# Antibody edits against a Sphingobium transcriptional regulator

The target is a transcriptional regulator from Sphingobium, possibly one domain of it: MTLQDYLSREGLTFTAFAALIGTKYPRTVERYAKGQQIPDRTMMLRIVDKTRSEVMPNDFYGVGHVAPDTSSSVAPSPGNSPATSPLAEETV

The starting antibody Fv, numbered sequentially along each chain: VH: EVQLVESGGGLVQPGGSLRLSCAASGFTFSSYTMTWVRQAPGKGLEWVSVIWIDGETYYADSVKGRFTISRHNSKNTLFLQMNSLRAEDTAVYYCARIGRYNSLDVWGQGTTVTVSS VL: DIQMTQSPSSLSASVGDRVTITCRASQSVENLLNWYQQKPGKAPKLLIFAAKRLETGAPSRFSGSGSGTDFTLTISSLQPEDFATYYCQQVINPDAWTFGQGTKLEIK

Predicted structure:
Amino acid sequence: MTLQDYLSREGLTFTAFAALIGTKYPRTVERYAKGQQIPDRTMMLRIVDKTRSEVMPNDFYGVGHVAPDTSSSVAPSPGNSPATSPLAEETV
Amino acid sequence: EVQLVESGGGLVQPGGSLRLSCAASGFTFSSYTMTWVRQAPGKGLEWVSVIWIDGETYYADSVKGRFTISRHNSKNTLFLQMNSLRAEDTAVYYCARIGRYNSLDVWGQGTTVTVSS
Amino acid sequence: DIQMTQSPSSLSASVGDRVTITCRASQSVENLLNWYQQKPGKAPKLLIFAAKRLETGAPSRFSGSGSGTDFTLTISSLQPEDFATYYCQQVINPDAWTFGQGTKLEIK
């Protein structure tokens, strides 16, 4: 799920989530949630951990108006081999 | 089973130094933020320090500049280096794992530090 | 700094009683408040996180409520093993995770 959807479901403000991931800057969380900034590797790991893998790296790439997978596909699914599986230590 | 075991407590004179260790087992240590909390005799809990998964550290004002938290991820060990010890640092020191909503979801049994002449 | 004040500082109650302990923050901590139980001579144990969410393995007679500055821990039917000191903790300030002073619960 997107970070914005997660925050809404949990009733978390940008300030509260900033505290959870150990940053003093709620504006940074706002930028993550609005797709204005992709979290770096360290912050991505904290987000995945603090959301218990409900927010994953791929969820940040969909927030910036990524078109649906309609341009190349009658059959291929966009989800059939993400490099960002929940068990991958390299996903951030 | 998830376990944390502190060691390195003892009696030390004011101005002395001590290094506490916390051995972790039963979970992926490198994936967790870790913290120290202390409790003076007959008193409440006081947060001391935290180290995040990326190695960033924070300290309570009462220990800043005197204590250093560190971790050795390949050995599943958390440390607290305590320098310039004072009588008011006398306490049981607990290590704890940070869980959901930054709760302290696993605690060690504690190790006792006594700072007295 | 955010001060956490618990009420009462101590109380005595009988088995089967409903017990309420309060925690007040000097400024909003939103829902970033945790409750711990500490029995004499033992390490603290997490009971409640995020103001009202029960930790796995904690007895269902414990519940938390509140948000912002005023929080309550409730024991619906006091058991003999609930003799302990209870602490609230705020975690909204990443520079200072402060605890309340504790509430000592004694069983009559």
């Amino acid at each position: 799920m997107t970070l914005q959807d997660y925050l809404s479901r949990e009733g978390l403000t940008f300030t509260a989530f900033a505290a959870l991931i150990g940053t003093k800057y709620p504006r940074t969380v706002e930028r993550y949630a609005k797709g204005q900034q992709i979290p770096d590797r360290t912050m991505m790991l904290r987000i995945v951990d603090k959301t218990r893998s409900e927010v994953m790296p791929n969820d940040f790439y969909g927030v910036g108006h990524v078109a649906p997978d309609t341009s190349s596909s009658v059959a291929p699914s966009p989800g059939n081999s993400p490099a960002t599986s929940p068990l991958a230590e390299e996903t951030v | 089973e998830v376990q944390l075991v502190e060691s390195g407590g003892g009696l030390v004179q004011p101005g002395g130094s001590l290094r506490l260790s916390c051995a972790a087992s039963g979970f992926t240590f490198s994936s967790y933020t870790m913290t120290w909390v202390r409790q003076a005799p007959g008193k409440g809990l006081e947060w001391v320090s935290v180290i995040w998964i990326d190695g960033e550290t924070y300290y309570a004002d009462s220990v800043k500049g005197r204590f250093t938290i560190s971790r050795h991820n390949s050995k599943n060990t958390l440390f607290l280096q305590m320098n310039s010890l004072r009588a008011e640092d006398t306490a049981v020191y607990y290590c704890a794992r940070i869980g959901r909503y930054n709760s302290l979801d696993v605690w060690g049994q504690g190790t006792t530090v006594t700072v007295s002449s | 700094d955010i001060q956490m004040t618990q009420s009462p500082s101590s109380l005595s109650a009988s088995v089967g009683d409903r017990v309420t302990i309060t925690c007040r923050a000097s400024q909003s901590v939103e829902n970033l408040l945790n409750w711990y139980q500490q029995k004499p001579g033992k390490a603290p144990k997490l009971l409640i996180f995020a103001a009202k969410r029960l930790e796995t393995g904690a007895p269902s007679r414990f519940s938390g409520s509140g948000s912002g500055t005023d929080f309550t821990l409730t024991i619906s039917s006091l058991q003999p093993e609930d003799f302990a000191t209870y602490y609230c903790q705020q975690v909204i300030n990443p520079d200072a995770w402060t605890f309340g002073q504790g509430t000592k619960l004694e069983i009559k």

All structures and binding changes here are computed predictions, not laboratory measurements.

1. Heavy-chain Trp52 rests against target Ile21, Gly22 and Arg46, and light-chain Leu32 against target Ala16 and Leu20. Does editing Trp52 to Ile and Leu32 to Tyr improve on the starting design's affinity? No, predicted affinity is far poorer. No reliable binding arrangement emerges, so the new contacts are unknown and neither edit can be singled out.

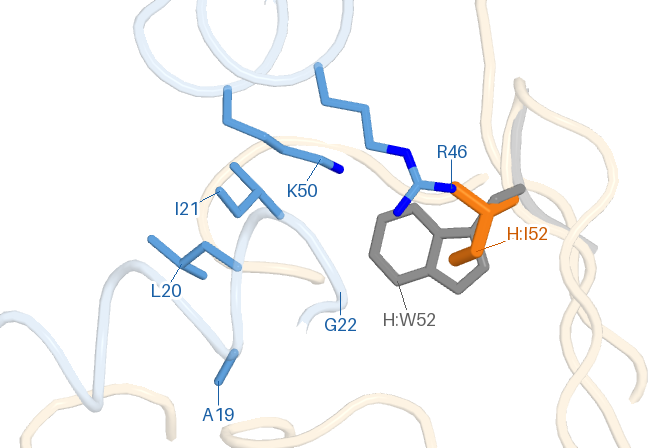
Heavy-chain Trp52 to Ile, overlaid on the earlier pose near target Ile21, Gly22 and Arg46, with the old side chain gray, the new one orange and target residues blue. Throughout, dashed lines are the polar contacts of just the one model drawn; the text goes by what most predictions agree on, which may be fewer bonds.

2. Light-chain Asn31 only grazes target Leu12. Does Asn31 to Lys, together with heavy-chain Trp52 to Ile, make the antibody bind better? Yes, predicted binding goes up, and both edits are carried forward. Lys31 hydrogen-bonds to the backbone of target Glu10 and lies against Leu12, which may offset Ile52 keeping only the Arg46 contact and heavy-chain Asn102 losing a hydrogen bond. Since Ile52 is tolerated here, Tyr32 becomes the suspect in step 1.

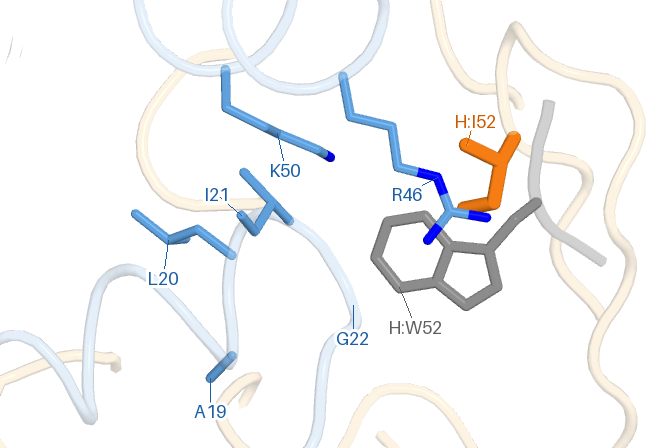
Heavy-chain Trp52 to Ile beside target Ile21, Gly22 and Arg46.

3. Light-chain Lys31 holds target Glu10 and Leu12, while light-chain Leu32 covers target Ala16 and Leu20. Is affinity gained or lost with Lys31 to Asn and Leu32 to Ile? Neither; predicted affinity is conserved, and the best design so far stands. Asn31 gives up the hydrogen bond, while Ile32 keeps both nonpolar contacts. Either Lys31 contributes little or Ile32 makes up for its loss.

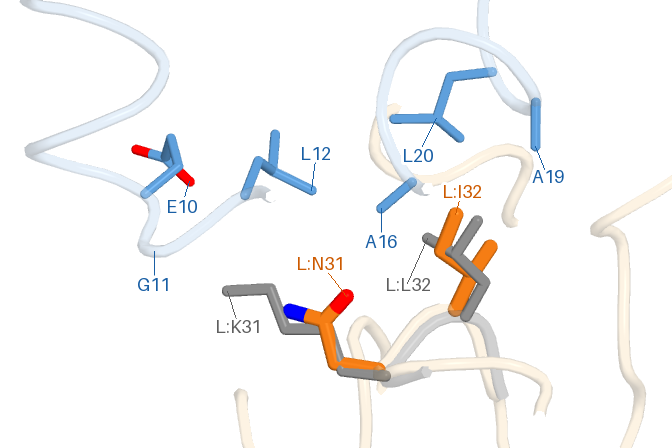
Light-chain Lys31 to Asn and Leu32 to Ile near target Glu10, Leu12, Ala16 and Leu20.

4. Light-chain Glu30 hydrogen-bonds to target Thr13 and touches Thr15 and Ala16, next to light-chain Leu32. Do Glu30 to Gln and Leu32 to Val give better affinity than the best design so far? No, modelled affinity is much poorer. Gln30 keeps the hydrogen bond but leaves Thr15, and Val32 loses Ala16 and hardly reaches Leu20. Valine may be too short, though the lost charge at position 30 could also matter.

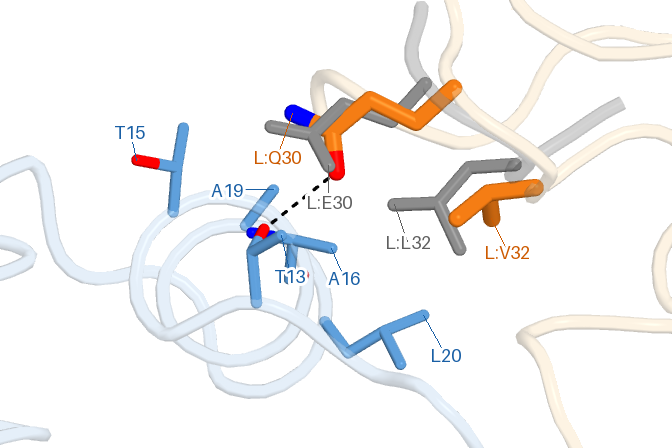
Light-chain Glu30 to Gln and Leu32 to Val beside target Thr13, Ala16 and Leu20.

5. Light-chain Leu32 sits on the helical patch formed by target Ala16 and Leu20. Does Leu32 to Met, on its own, strengthen binding? No, the antibody is predicted to bind far worse. Met32 touches the same two residues, so the contacts do not explain the drop. The patch may prefer a branched side chain of leucine's size to a longer, more flexible one.

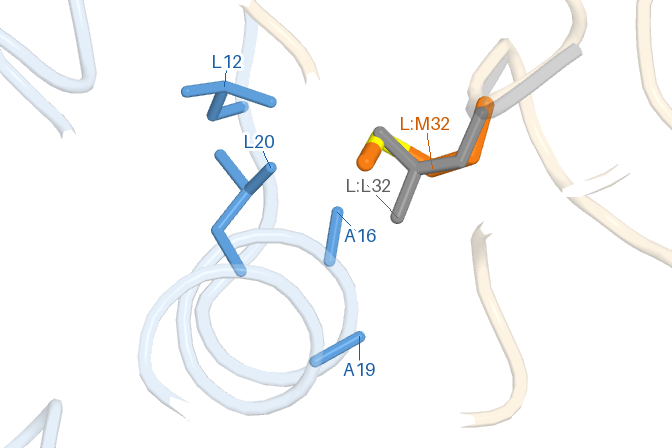
Light-chain Leu32 to Met against target Ala16 and Leu20.

6. Heavy-chain Asp54, in CDR-H2, rests on target Thr42 and forms a salt bridge with Arg46. Does Asp54 to Asn gain or lose affinity? It loses a great deal of predicted affinity. Asn54 only brushes those residues, and heavy-chain Ile52 also slips off Arg46. Asparagine has nearly the same shape as aspartate, so the negative charge is probably what anchors this loop.

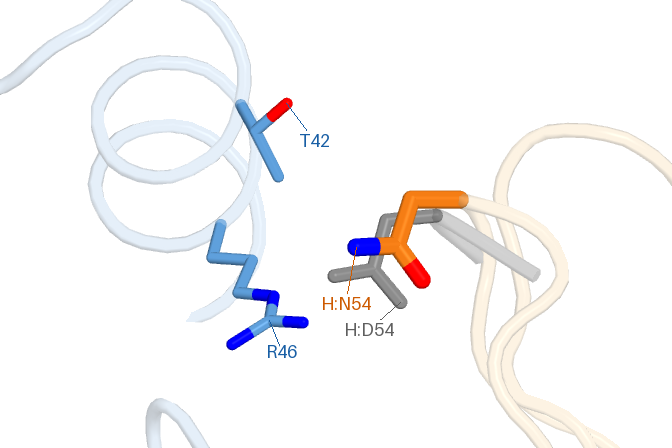
Heavy-chain Asp54 to Asn near target Thr42 and Arg46, with the old binder overlaid on the new pose.

7. Heavy-chain Ser31 scarcely meets target Asp49, while heavy-chain Tyr101 hydrogen-bonds to target Glu10 and lies across Leu12 and Leu20. Do Ser31 to Thr and Tyr101 to Arg improve affinity? No, computed affinity is far poorer. Arg101 gains a salt bridge to Glu10 and a hydrogen bond to target Tyr6, but light-chain Lys31 loses its hold on Glu10 and Leu12. Thr31 stays peripheral, so the likelier cause is a charge replacing a ring beside two leucines.

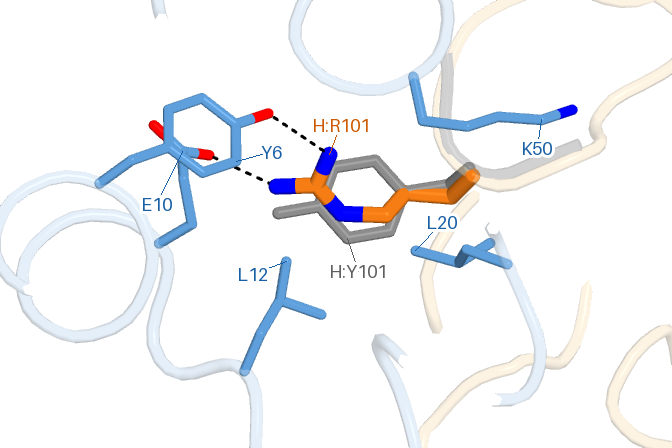
Heavy-chain Tyr101 to Arg among target Tyr6, Glu10, Leu12 and Leu20.

8. Heavy-chain Ile53 nestles against target Leu45 and Asp49, and light-chain Lys31 against target Glu10 and Leu12. Does the antibody bind better with Ile53 to Tyr and Lys31 to Asn? No, it is expected to bind much worse. Tyr53 trades Leu45 for Arg46, heavy-chain Asp54 leaves target Thr42, and Asn31 makes only glancing contacts. Asn31 was tolerated in step 3, albeit with Ile32, so the bulky ring is the more probable culprit.

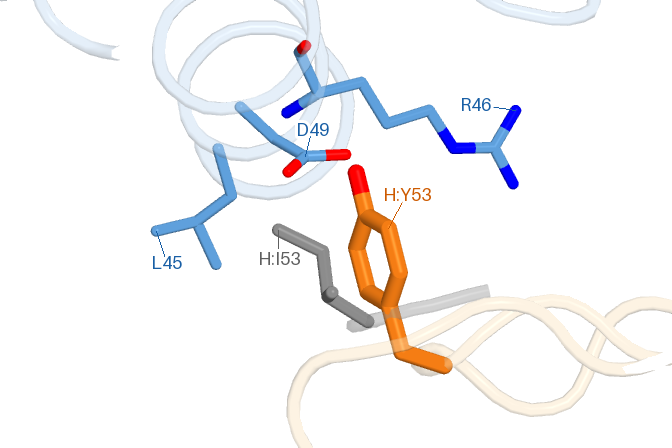
Heavy-chain Ile53 to Tyr beside target Leu45, Arg46 and Asp49.

9. Heavy-chain Arg100, in CDR-H3, lies against target Arg52. Does Arg100 to Tyr gain or lose affinity? It gains predicted affinity and is carried forward. Tyr100 keeps the Arg52 contact, adds target Thr51 and hydrogen-bonds to target Tyr6. A neutral ring can lie along an arginine without the repulsion of a second positive charge, which plausibly adds to the benefit.

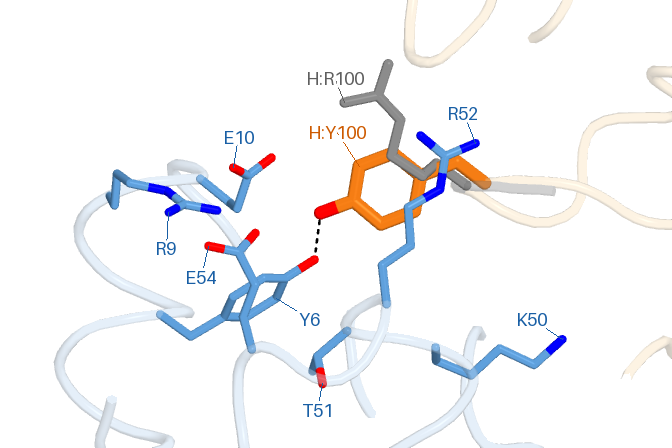
Heavy-chain Arg100 to Tyr among target Tyr6, Thr51 and Arg52.

10. Heavy-chain Ser31 has only a faint contact with target Asp49. Does Ser31 to Tyr give better affinity than the best design so far? No, predicted affinity is about equal, and the edit is not kept. Even the larger Tyr31 just skims Asp49, suggesting that this position lies outside the working interface.

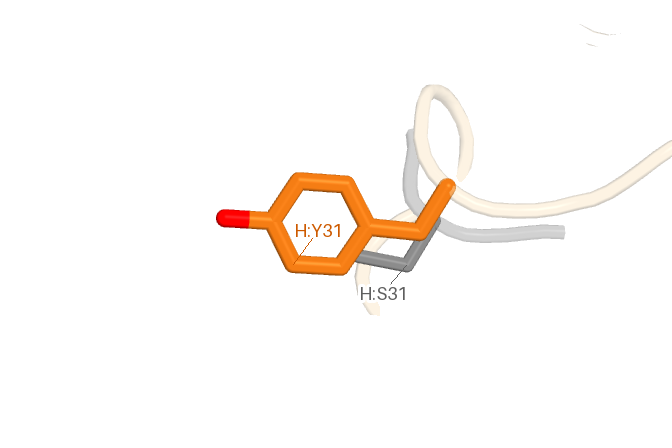
Heavy-chain Ser31 to Tyr, with no target residue close enough to be drawn.

11. Light-chain Arg53, in CDR-L2, forms a salt bridge with target Glu10. Does Arg53 to Lys strengthen binding? No, modelled binding stays about the same, so Arg53 remains. Lys53 makes the same salt bridge, and either positive side chain appears to serve.

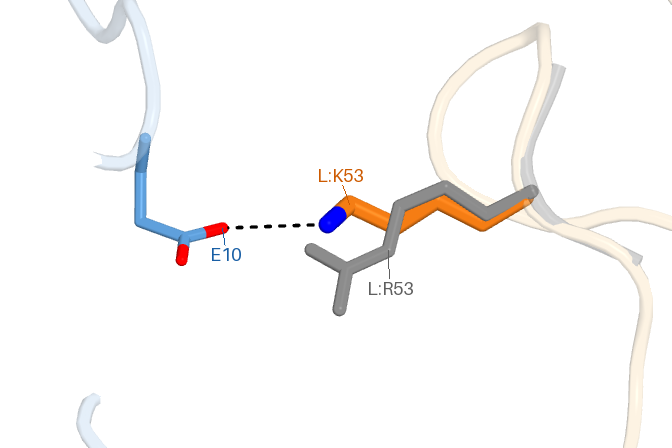
Light-chain Arg53 to Lys facing target Glu10.

12. Heavy-chain Tyr100 engages target Tyr6, Thr51 and Arg52, while heavy-chain Ser31 grazes target Asp49. Is affinity gained or lost with Ser31 to Asn and Tyr100 to Asp? Much of the predicted affinity is lost. Asp100 forms a salt bridge with Arg52 but abandons Tyr6 and Thr51, and Asn31 remains marginal. Opposite charge seems a poor substitute for the ring's reach and hydrogen bond.

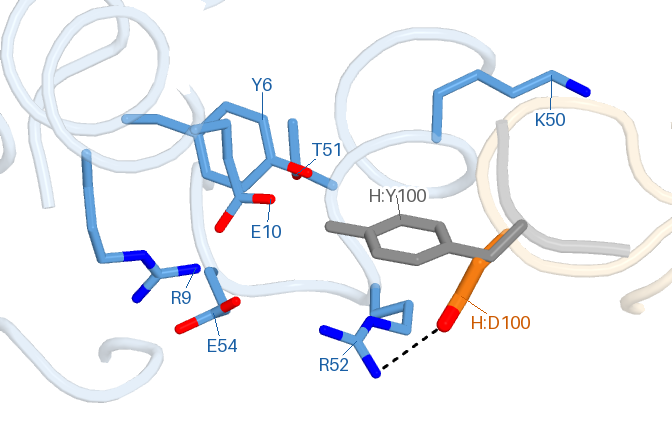
Heavy-chain Tyr100 to Asp near target Tyr6, Thr51 and Arg52.

13. Heavy-chain Asp54 pairs with target Arg46, and light-chain Glu30 hydrogen-bonds to target Thr13. Do Asp54 to Asn and Glu30 to Leu improve affinity? No, computed affinity is far poorer. Both polar links vanish and the antibody shifts, leaving Asn54 on target Leu45 and Leu30 on target Thr15 and Ala16. Heavy-chain Tyr100 loses target Tyr6 and Thr51, though new hydrogen bonds form elsewhere. Asn54 alone was costly in step 6, so Leu30's share is unclear.

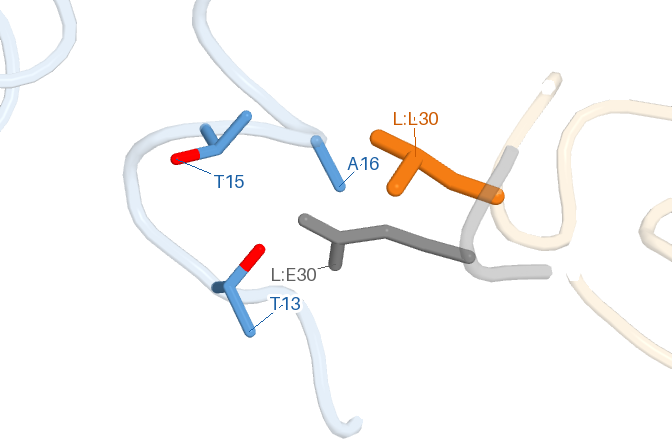
Light-chain Glu30 to Leu beside target Thr13, Thr15 and Ala16.

14. Heavy-chain Ile52 is by now only in faint contact with target Arg46. Does Ile52 to Glu make the antibody bind better? Yes, predicted binding rises, and Glu52 is carried forward. It lies against Arg46 and forms a salt bridge with target Lys50, while heavy-chain Tyr58 gains a hydrogen bond to Arg46. These two positive neighbours apparently outweigh the nearby negative charge of target Asp49.

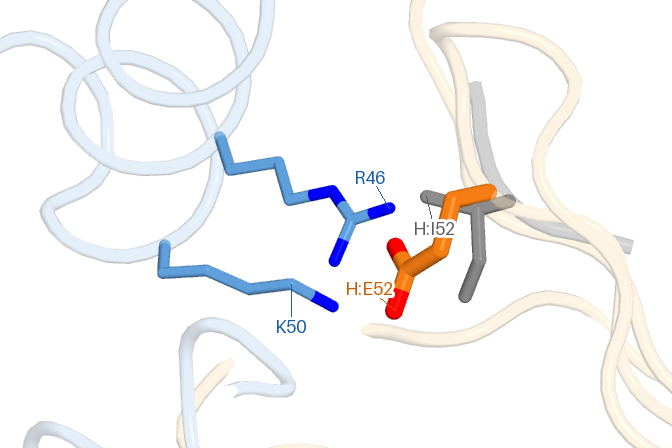
Heavy-chain Ile52 to Glu near target Arg46 and Lys50.

15. Heavy-chain Thr33 lightly touches target Asp49 and Lys50, and light-chain Lys31 holds target Glu10 and Leu12. Do Thr33 to Asp and Lys31 to Asn gain or lose affinity? They lose predicted affinity. Asp33 takes over the Lys50 salt bridge, close to Asp49, while heavy-chain Glu52 switches to Arg46 and heavy-chain Tyr58 loses its hydrogen bond. The extra acid may crowd the negative charges, although Asn31 also gives up the backbone bond to Glu10.

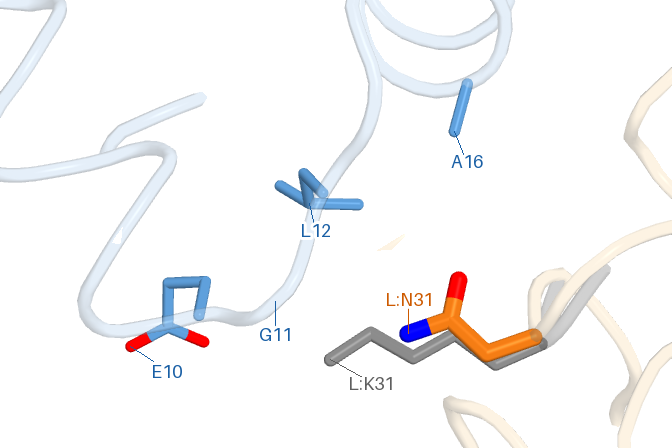
Light-chain Lys31 to Asn near target Glu10, Gly11 and Leu12.

16. Light-chain Asp95 forms a salt bridge with target Lys24, and light-chain Lys31 bonds to the backbone of target Glu10. Do Lys31 to Tyr and Asp95 to Glu give better affinity than the best design so far? No, predicted affinity is poorer. Tyr31 keeps the backbone bond and touches target Gly11 and Leu12, but Glu95 finds no stable partner. The lost salt bridge is a plausible cause, though neither edit is tested alone.

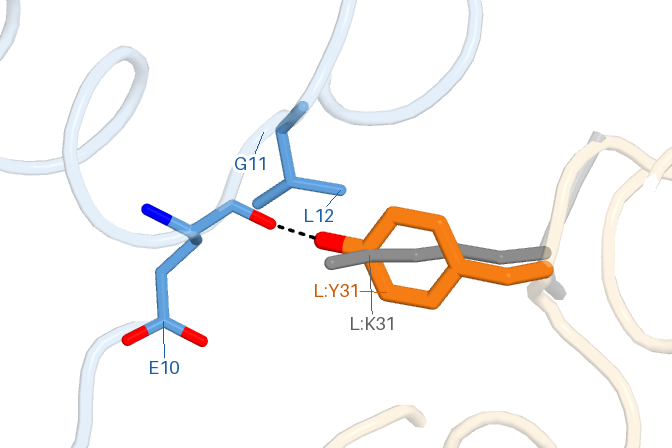
Light-chain Lys31 to Tyr beside target Glu10, Gly11 and Leu12.

The best design overall comes from step 14. It carries heavy-chain Glu52 and Tyr100 and light-chain Lys31, and is predicted to bind far better than the starting antibody, through a confidently modelled interface.

Its sequence is: VH: EVQLVESGGGLVQPGGSLRLSCAASGFTFSSYTMTWVRQAPGKGLEWVSVIEIDGETYYADSVKGRFTISRHNSKNTLFLQMNSLRAEDTAVYYCARIGYYNSLDVWGQGTTVTVSS VL: DIQMTQSPSSLSASVGDRVTITCRASQSVEKLLNWYQQKPGKAPKLLIFAAKRLETGAPSRFSGSGSGTDFTLTISSLQPEDFATYYCQQVINPDAWTFGQGTKLEIK

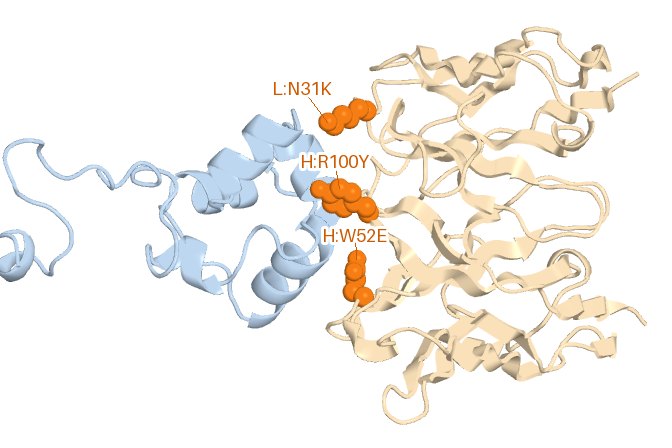
The final complex, with the target pale blue, the antibody pale orange and the side chains that differ from the start as orange spheres.

What does this target want from a binder? The predictions favor acids at heavy-chain positions 52 and 54, facing target Lys50 and Arg46, with Ile53 between them on target Leu45. They favor tyrosines at heavy-chain 100 and 101, the first reaching target Tyr6, Thr51 and Arg52, the second Glu10, Leu12 and Leu20.

On the light chain, they favor Leu or perhaps Ile at 32 over target Ala16 and Leu20, and a positive side chain at 53 for target Glu10. With less certainty, they support Glu30 at target Thr13, Lys31 at the Glu10 backbone and Asp95 at target Lys24. Heavy-chain 31 appears to offer little.

The clearest edits to avoid are neutralizing heavy-chain Asp54 and placing Met at light-chain 32. Paired edits also argue against Val or Tyr at light-chain 32 and, on the heavy chain, a ring at 53, another acid at 33, or charged replacements for the two CDR-H3 tyrosines, even when these create a salt bridge.